How does a small helical protein hold on to a surface where oily side chains lie among charged ones? Covering nonpolar groups is favorable, but stripping water from a charge is costly unless a partner replaces it. That is the problem posed by this site on the addiction module toxin RelE from Bacillales, made mostly of a helix and neighboring loops. All structures and binding effects described here come from computation rather than measurement.

The target sequence: MKTLEDLQALVLEKYNVDLRFVEDVKQDIKAINKGHRQTVLLEILKRAKQGPLFKPDGVAESLHGDLHGFARIKSKSLNIRVIYRPVEGRPIRMEVIAIGPRDRKKAYRMAAERLQKFFMEMD

The starting minibinder, 93 residues long: SIRLVRRRERLRRMARRVFRRIAASPNFTAAELRDMIRQLQRIARRLRKLIREVKRAVRRDPRAFSALENHAYFLLNLVKQAIKYLRRRLRAL

The two are predicted to dock like this:
């Protein structure tokens, strides 16, 4: 499993999860060191398996402030965050808004800056 | 619960139309800016009313209504940001 499309197909087939990305996330993936991209994709896969909805239905916890209703996936080894919105349904949707560094809240700032674009692409 | 979901969806569509209007032009008259602000203020008031009802529903059944609450707050935050942007544009005329 090497591409976003591969991941999308896999989580839909195995876990009935509709994984979506805003267009900006394609560049976020390209900004990640090529050798580390698989690790980030595997963290997303793991969240889809564990249950991407908020507790108690899944494992996620809501962020605060402007990102209320969004969740994060942590890649501690890479110091990377994946920010997404879980949406109940059949299939469950995982709507990814940003993938970026934890440092200086960069991933969270990226997500906050994309909120209108996210709304227009996903809603 | 269907009624609350439908109300949020209607407000989402109304907000989307205003956001598209904002994106369609770099220039607006003062009257156009005021009109868009009034539309967004009406949407915000209806969202606040909806959120109060959704919050009561969440107290009774958190699993059924927490997502709706989150989506309603998300939309309200976007509407508030748009009002602030349009007010800045109006002041700059």
């Amino acid at each position: 499993m090497k591409t976003l499309e591969d991941l999308q197909a896999l989580v839909l087939e195995k876990y009935n999860v509709d994984l979506r990305f805003v267009e900006d996330v394609k560049q976020d993936i390209k900004a990640i060191n090529k050798g580390h991209r698989q690790t980030v994709l595997l963290e997303i896969l793991k969240r889809a398996k564990q249950g991407p909805l908020f507790k108690p239905d899944g494992v996620a916890e809501s962020l605060h402030g402007d990102l209320h209703g969004f969740a994060r996936i942590k890649s501690k080894s890479l110091n990377i965050r994946v920010i997404y919105r879980p949406v109940e349904g059949r299939p469950i949707r995982m709507e990814v808004i940003a993938i970026g560094p934890r440092d200086r809240k960069k991933a969270y700032r990226m997500a906050a800056e994309r909120l209108q674009k996210f709304f227009m692409e996903m809603d | 619960s269907i009624r609350l979901v439908r109300r949020r969806e209607r407000l989402r569509r109304m907000a989307r139309r205003v956001f598209r209007r904002i994106a369609a032009s770099p220039n607006f008259t003062a009257a156009e800016l005021r009109d868009m602000i009034r539309q967004l203020q009406r949407i915000a008031r209806r969202l606040r009313k909806l959120i109060r009802e959704v919050k009561r529903a969440v107290r009774r059944d958190p699993r059924a209504f927490s997502a709706l609450e989150n989506h309603a707050y998300f939309l309200l935050n976007l509407v508030k940001q748009a009002i602030k942007y349009l007010r800045r544009r109006l002041r700059a005329l």

Each design is made from the reference, the best design so far, and compared with it. The starting sequence is the first reference. Mutations are always in the binder, which faces the target with helices 1 and 3.

L78, on helix 3, rests against target L115 and F119. What does L78->R do?

Result: The design scores below the reference, and it cannot be placed on the target with confidence. A long, charged side chain probably suits these two nonpolar neighbors poorly.

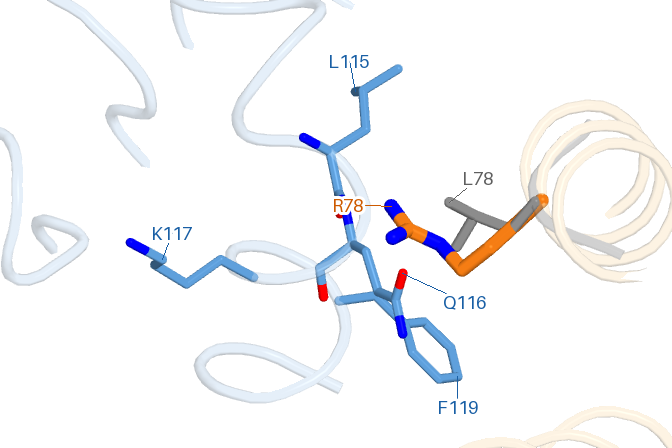
L78->R is laid onto the reference pose, with the old side chain gray, the new one orange, and target L115, Q116, K117 and F119 blue. Here and below, any dashes link polar atoms that lie close in one sampled model; the discussion ignores those that don't recur across predictions.

On helix 1, R16 lies against target F119 and M120 and hydrogen-bonds to the backbone of target M120 and D123. How does R16->N fare?

Result: It is a far poorer predicted binder, with no dependable bound structure. Asparagine can form hydrogen bonds, but is probably too short to cover the nonpolar pair and reach the backbone too.

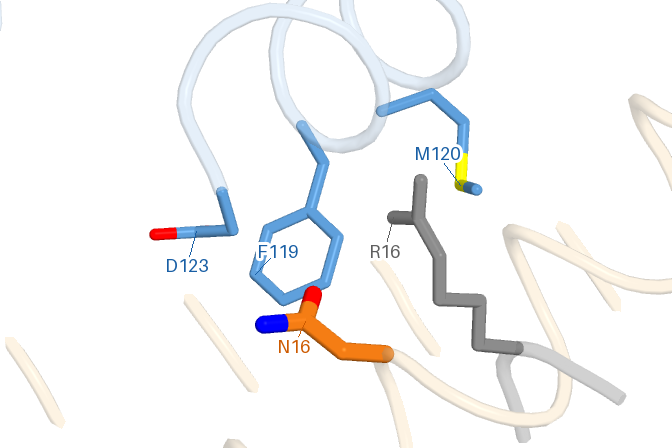
R16->N is shown beside target F119, M120 and D123.

R12 on helix 1 touches target F119, while N70 on helix 3 hydrogen-bonds to target H68 and touches G69. What follows from R12->K + N70->R?

Result: The pair scores far above the reference, and both mutations are carried forward. K12 still touches target F119, while R70 trades the old loop contacts for packing against target F54 and a salt bridge with E88. Arginine's reach and charge may explain the gain, though the two mutations' effects cannot be separated.

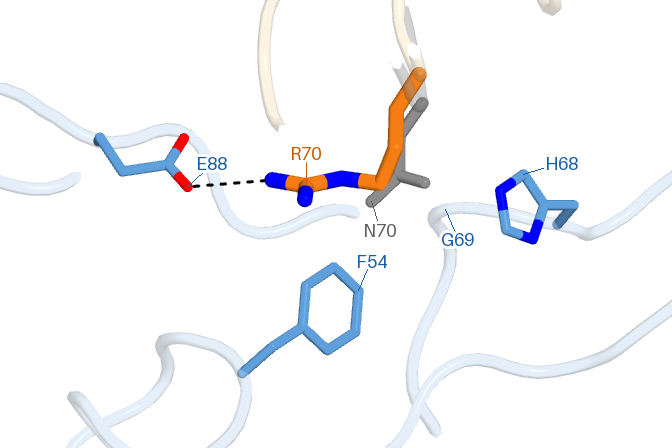
N70->R appears with target F54, H68, G69 and E88.

R20, on helix 1, only grazes target M120. What happens when R20->E reverses its charge?

Result: The mutation is predicted to be very harmful. E20 packs against target M120 and binder F74 gains contact with target R85, but the salt bridge from binder R63 to target D57 disappears. That loss elsewhere may outweigh the added packing.

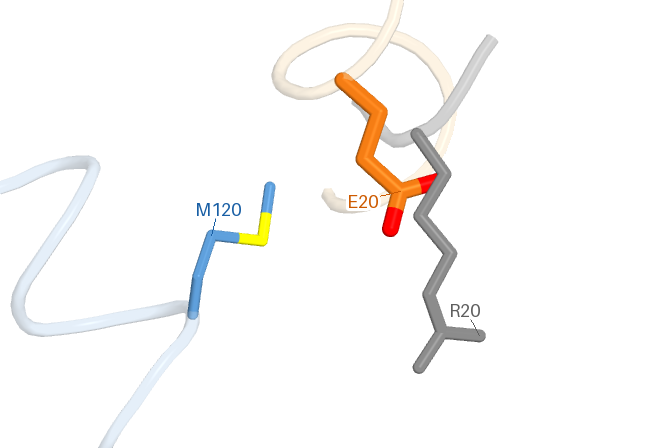
R20->E is drawn next to target M120.

R70 holds target F54 and E88, and N77, also on helix 3, brushes target D66. Where does R70->N + N77->S rank?

Result: It falls far below the reference, and its binding arrangement is uncertain. This fits a useful role for arginine's packing and charge at position 70, but the serine could also be responsible.

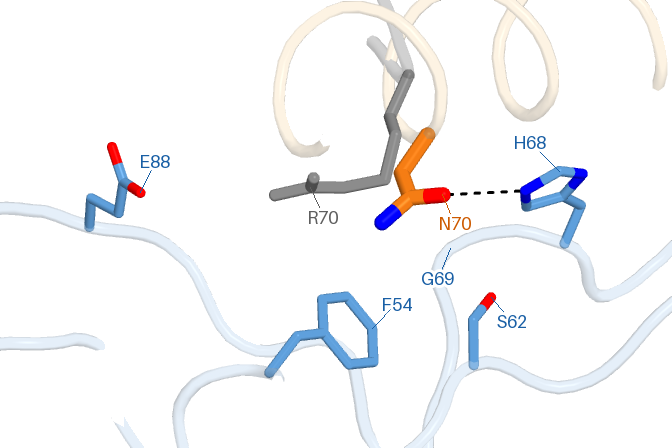
R70->N is shown among target F54, S62, H68, G69 and E88.

Q81, further along helix 3, makes only glancing contact with target D66. What is the effect of Q81->D?

Result: Predicted binding is much poorer, and no convincing complex emerges. The mutation puts a negative charge near the target's aspartate, so repulsion is a plausible cause.

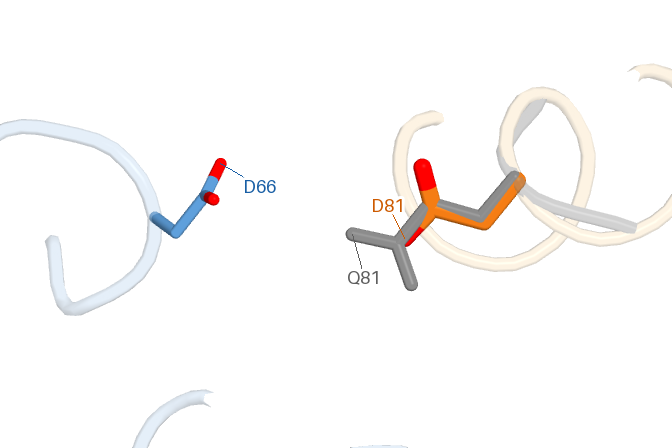
Q81->D is overlaid on the reference pose near target D66.

F19, on helix 1, sits against target F119 and M120. How does F19->H, which exchanges one ring for another, compare?

Result: The design scores far below the reference and has no reliable placement. Histidine is smaller and more polar than phenylalanine, and likely covers these oily side chains less well.

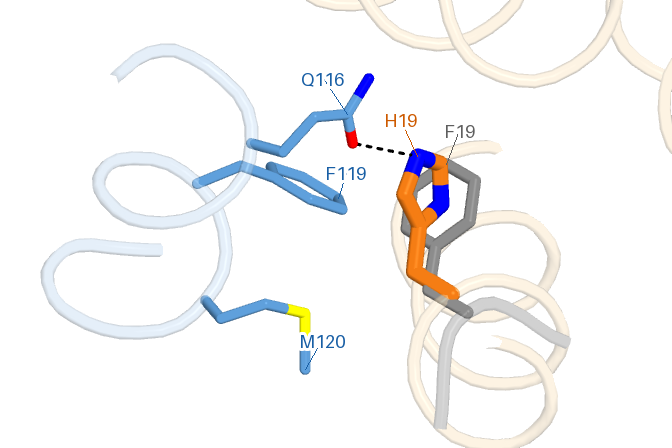
F19->H appears beside target Q116, F119 and M120.

A15, on helix 1, has no consistent contact with the target. What does A15->V bring?

Result: The mutation is predicted to be very helpful and joins the reference. V15 reaches target F119, and its two extra methyl groups probably fill a gap beside the ring. Elsewhere, binder R70 gains contact with target G69, binder H71 hydrogen-bonds to target D123, and binder N77 to the backbone of target G65. Binder R16 loses its hydrogen bond to target M120, and R70 its salt bridge with target E88, so that bridge seems dispensable here.

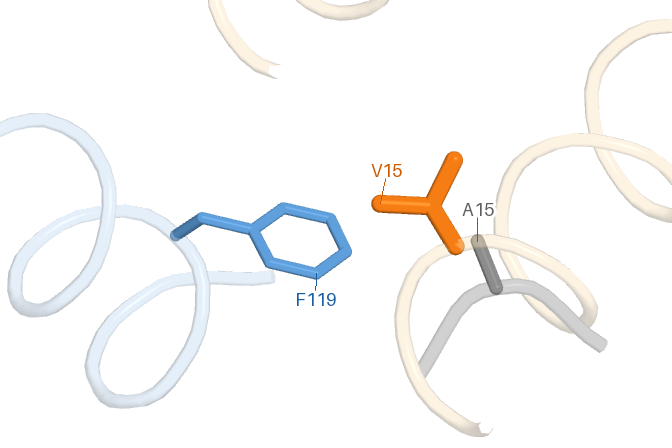
A15->V is drawn with target F119.

With V15 in place, binder R20 still just skims target M120. What does R20->E do in this setting?

Result: It is predicted to be harmless, scoring about level with the reference, which keeps R20. E20 also only skims target M120. Perhaps the interface containing V15 is harder to disturb; the same mutation can have different effects in different backgrounds.

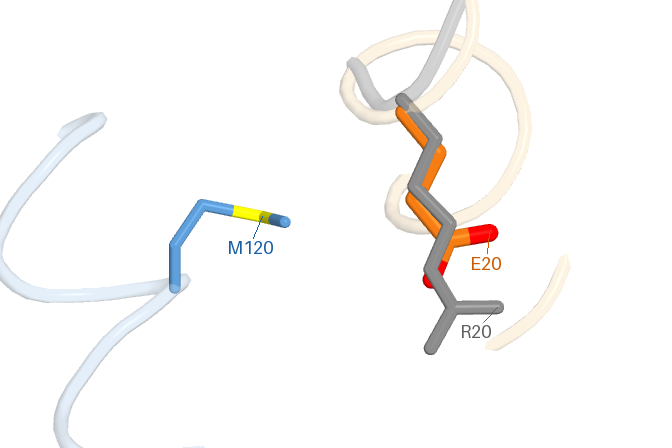
R20->E is shown near target M120.

Binder R16 touches target F119 and M120 and hydrogen-bonds to the D123 backbone. F74, on helix 3, nestles among target F70, F118 and F119. How does R16->M + F74->K turn out?

Result: This is a much poorer predicted binder, whose position on the target is unresolved. Methionine cannot supply arginine's hydrogen bond, and lysine brings a charge into an aromatic cluster. Either or both could account for the drop.

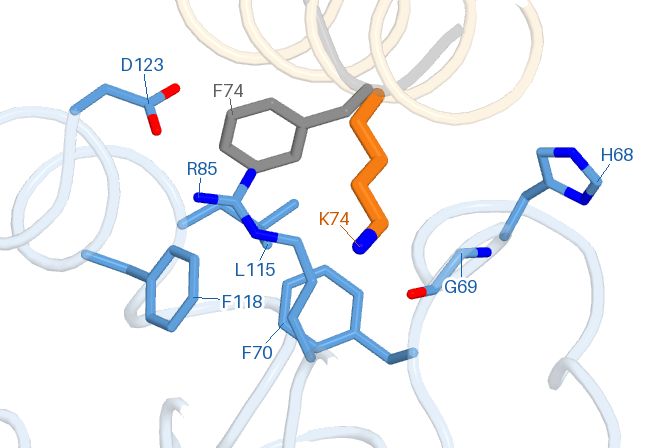
F74->K is laid onto the reference pose, with target residues including F70, R85, L115 and F118.

Binder F19 now contacts target Q116, F119 and M120, while Y73 on helix 3 leans on target H68. What comes of F19->H + Y73->S?

Result: Together they are predicted to be very harmful. H19 retains only target Q116, and S73 hardly reaches target H68. Hydrogen bonds from binder H71 to target D123 and from binder Q81 to the target A112 backbone also go. Since F19->H scores poorly alone in an earlier background, it may explain much of this, leaving the serine's share unknown.

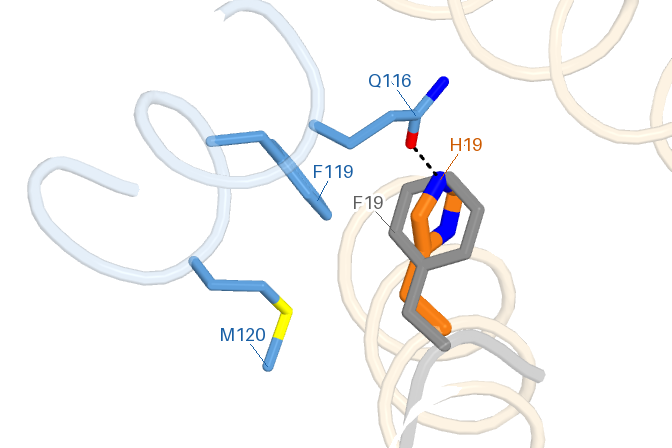
F19->H is pictured with target Q116, F119 and M120.

K12, on helix 1, lies against target F119 and D123. Where does K12->L place the design?

Result: It scores below the reference. L12 keeps the contact with target F119 but not with D123. Lysine may fit this border better because it offers a hydrocarbon stem to the ring and a positive tip to the acid.

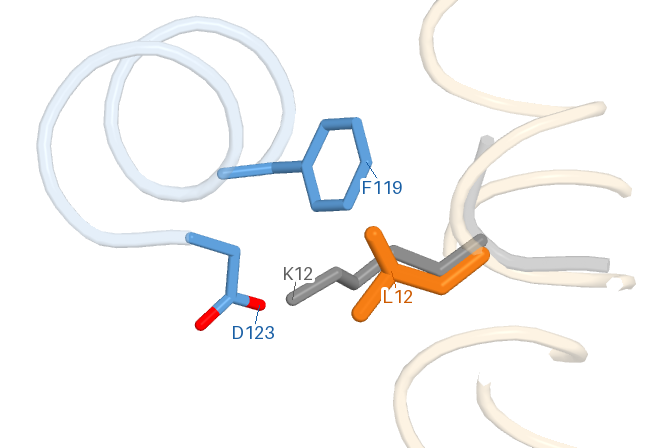
K12->L appears next to target F119 and D123.

Binder L78 still rests on target L115 and F119. What happens when L78->A shortens it?

Result: The design is a better predicted binder and becomes the reference. A78 touches only target L115. Binder F74 gains contact with target R85 and binder Q81 with target E113, while R16 loses its packing on target M120 and Q81 its hydrogen bond to target A112. A small nonpolar residue may let helix 3 settle more comfortably, which also fits the poorer score of bulky, charged arginine here.

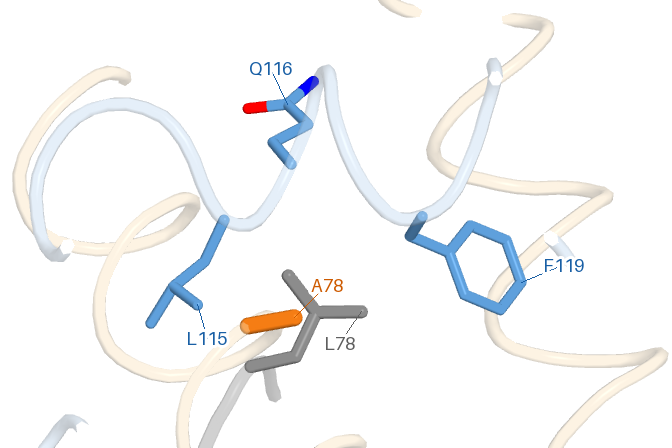
L78->A is shown with target L115, Q116 and F119.

Binder F19 covers target Q116, F119 and M120, and binder F74 now meets target F70, R85, L115, F118 and F119. What is predicted for F19->D + F74->Y?

Result: The design ranks far below the reference, without a trustworthy bound model. Aspartate replaces a ring with a charge beside nonpolar residues, and tyrosine adds a hydroxyl that needs room and a partner. The histidine result makes position 19 a likely cause, but the tyrosine cannot be judged separately.

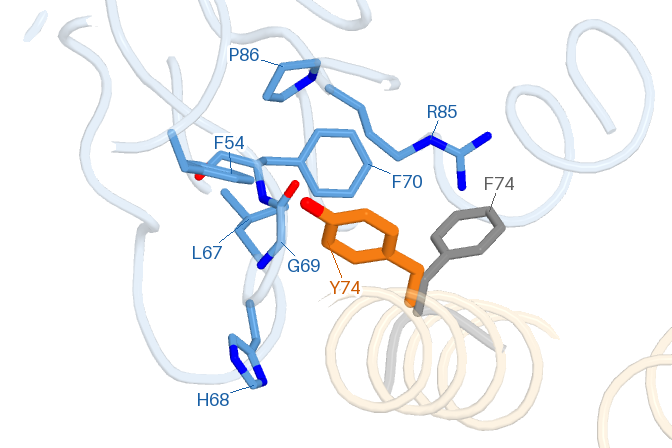
F74->Y is overlaid on the reference pose, with target residues including F54, L67, F70 and R85.

Binder R20 remains at the very edge of target M120. How does the nonpolar replacement R20->L compare?

Result: The score is about the same, and the reference stands. L20 does pack against target M120, but the added contact brings no evident benefit, perhaps because it lies at the rim of the interface.

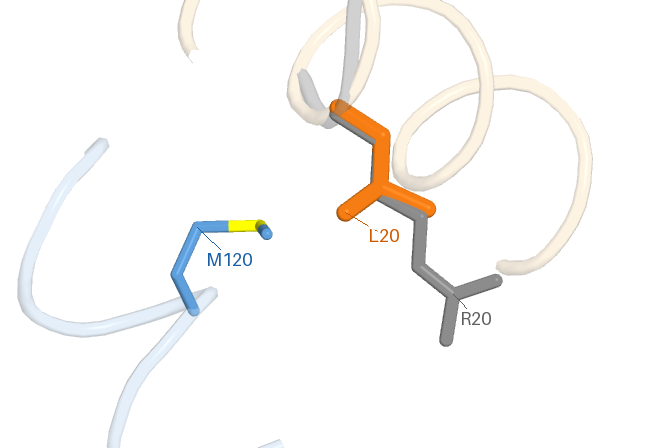
R20->L is drawn beside target M120.

L75, on helix 3, touches target F119. What does moving the side chain's branch point with L75->I do?

Result: The mutation is predicted to be harmless, but is not carried forward. I75 keeps the contact with target F119, although binder K12 loses touch with target D123. Either nonpolar shape appears to serve.

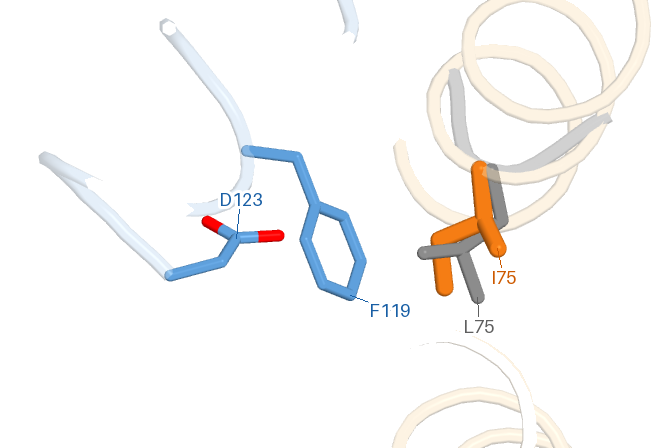
L75->I appears with target F119 and D123.

H71, on helix 3, hydrogen-bonds to target D123. How does H71->R fare?

Result: It scores about even with the reference, so H71 stays. R71 forms a salt bridge with target D123 but also comes close to the positive target R85, and binder R70 gains contact with target H68. The attraction and repulsion may roughly cancel.

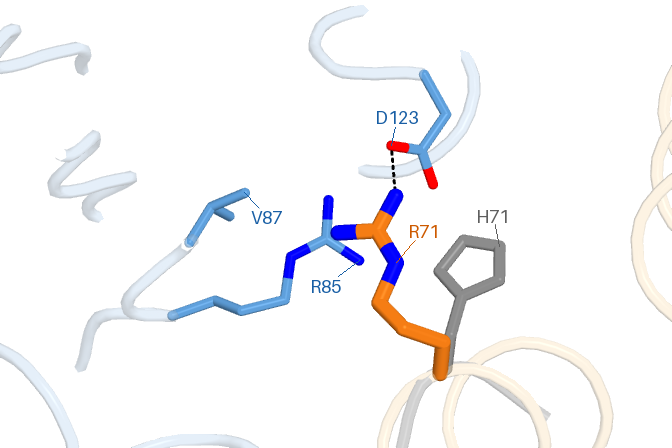
H71->R is shown among target R85, V87 and D123.

The best design overall carries R12->K + A15->V + N70->R + L78->A. It is a far better predicted binder than the start, and its interface is modelled with confidence.

Its sequence: SIRLVRRRERLKRMVRRVFRRIAASPNFTAAELRDMIRQLQRIARRLRKLIREVKRAVRRDPRAFSALERHAYFLLNAVKQAIKYLRRRLRAL

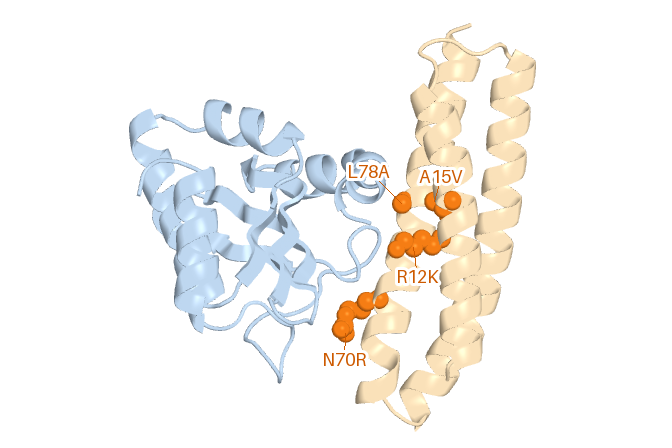
The whole final complex has the target in pale blue and the binder in pale orange, with side chains that differ from the start as orange spheres.

The predictions favor a binder that surrounds target F119 and its neighbors with nonpolar side chains of suitable size. On the binder, that means valine at 15, phenylalanine at 19, and leucine or isoleucine at 75. Binder F74 sits in the target's aromatic cluster and looks central, although it is only ever mutated alongside another residue. Bigger is not always better: valine scores above alanine at 15, but alanine scores above leucine at 78, opposite target L115.

Around this core, the predictions favor long, positive binder side chains that can also pack: K12 and R16 by target F119 and D123, and probably R70 by target F54 and G69. Binder position 71 accepts histidine or arginine opposite target D123. Position 20 tolerates leucine, while its tolerance of glutamate depends on the background. The binder changes to avoid are a polar or charged residue at 19, arginine at 78, probably a charge at 74, a short side chain at 16, leucine at 12, and aspartate at 81 near target D66.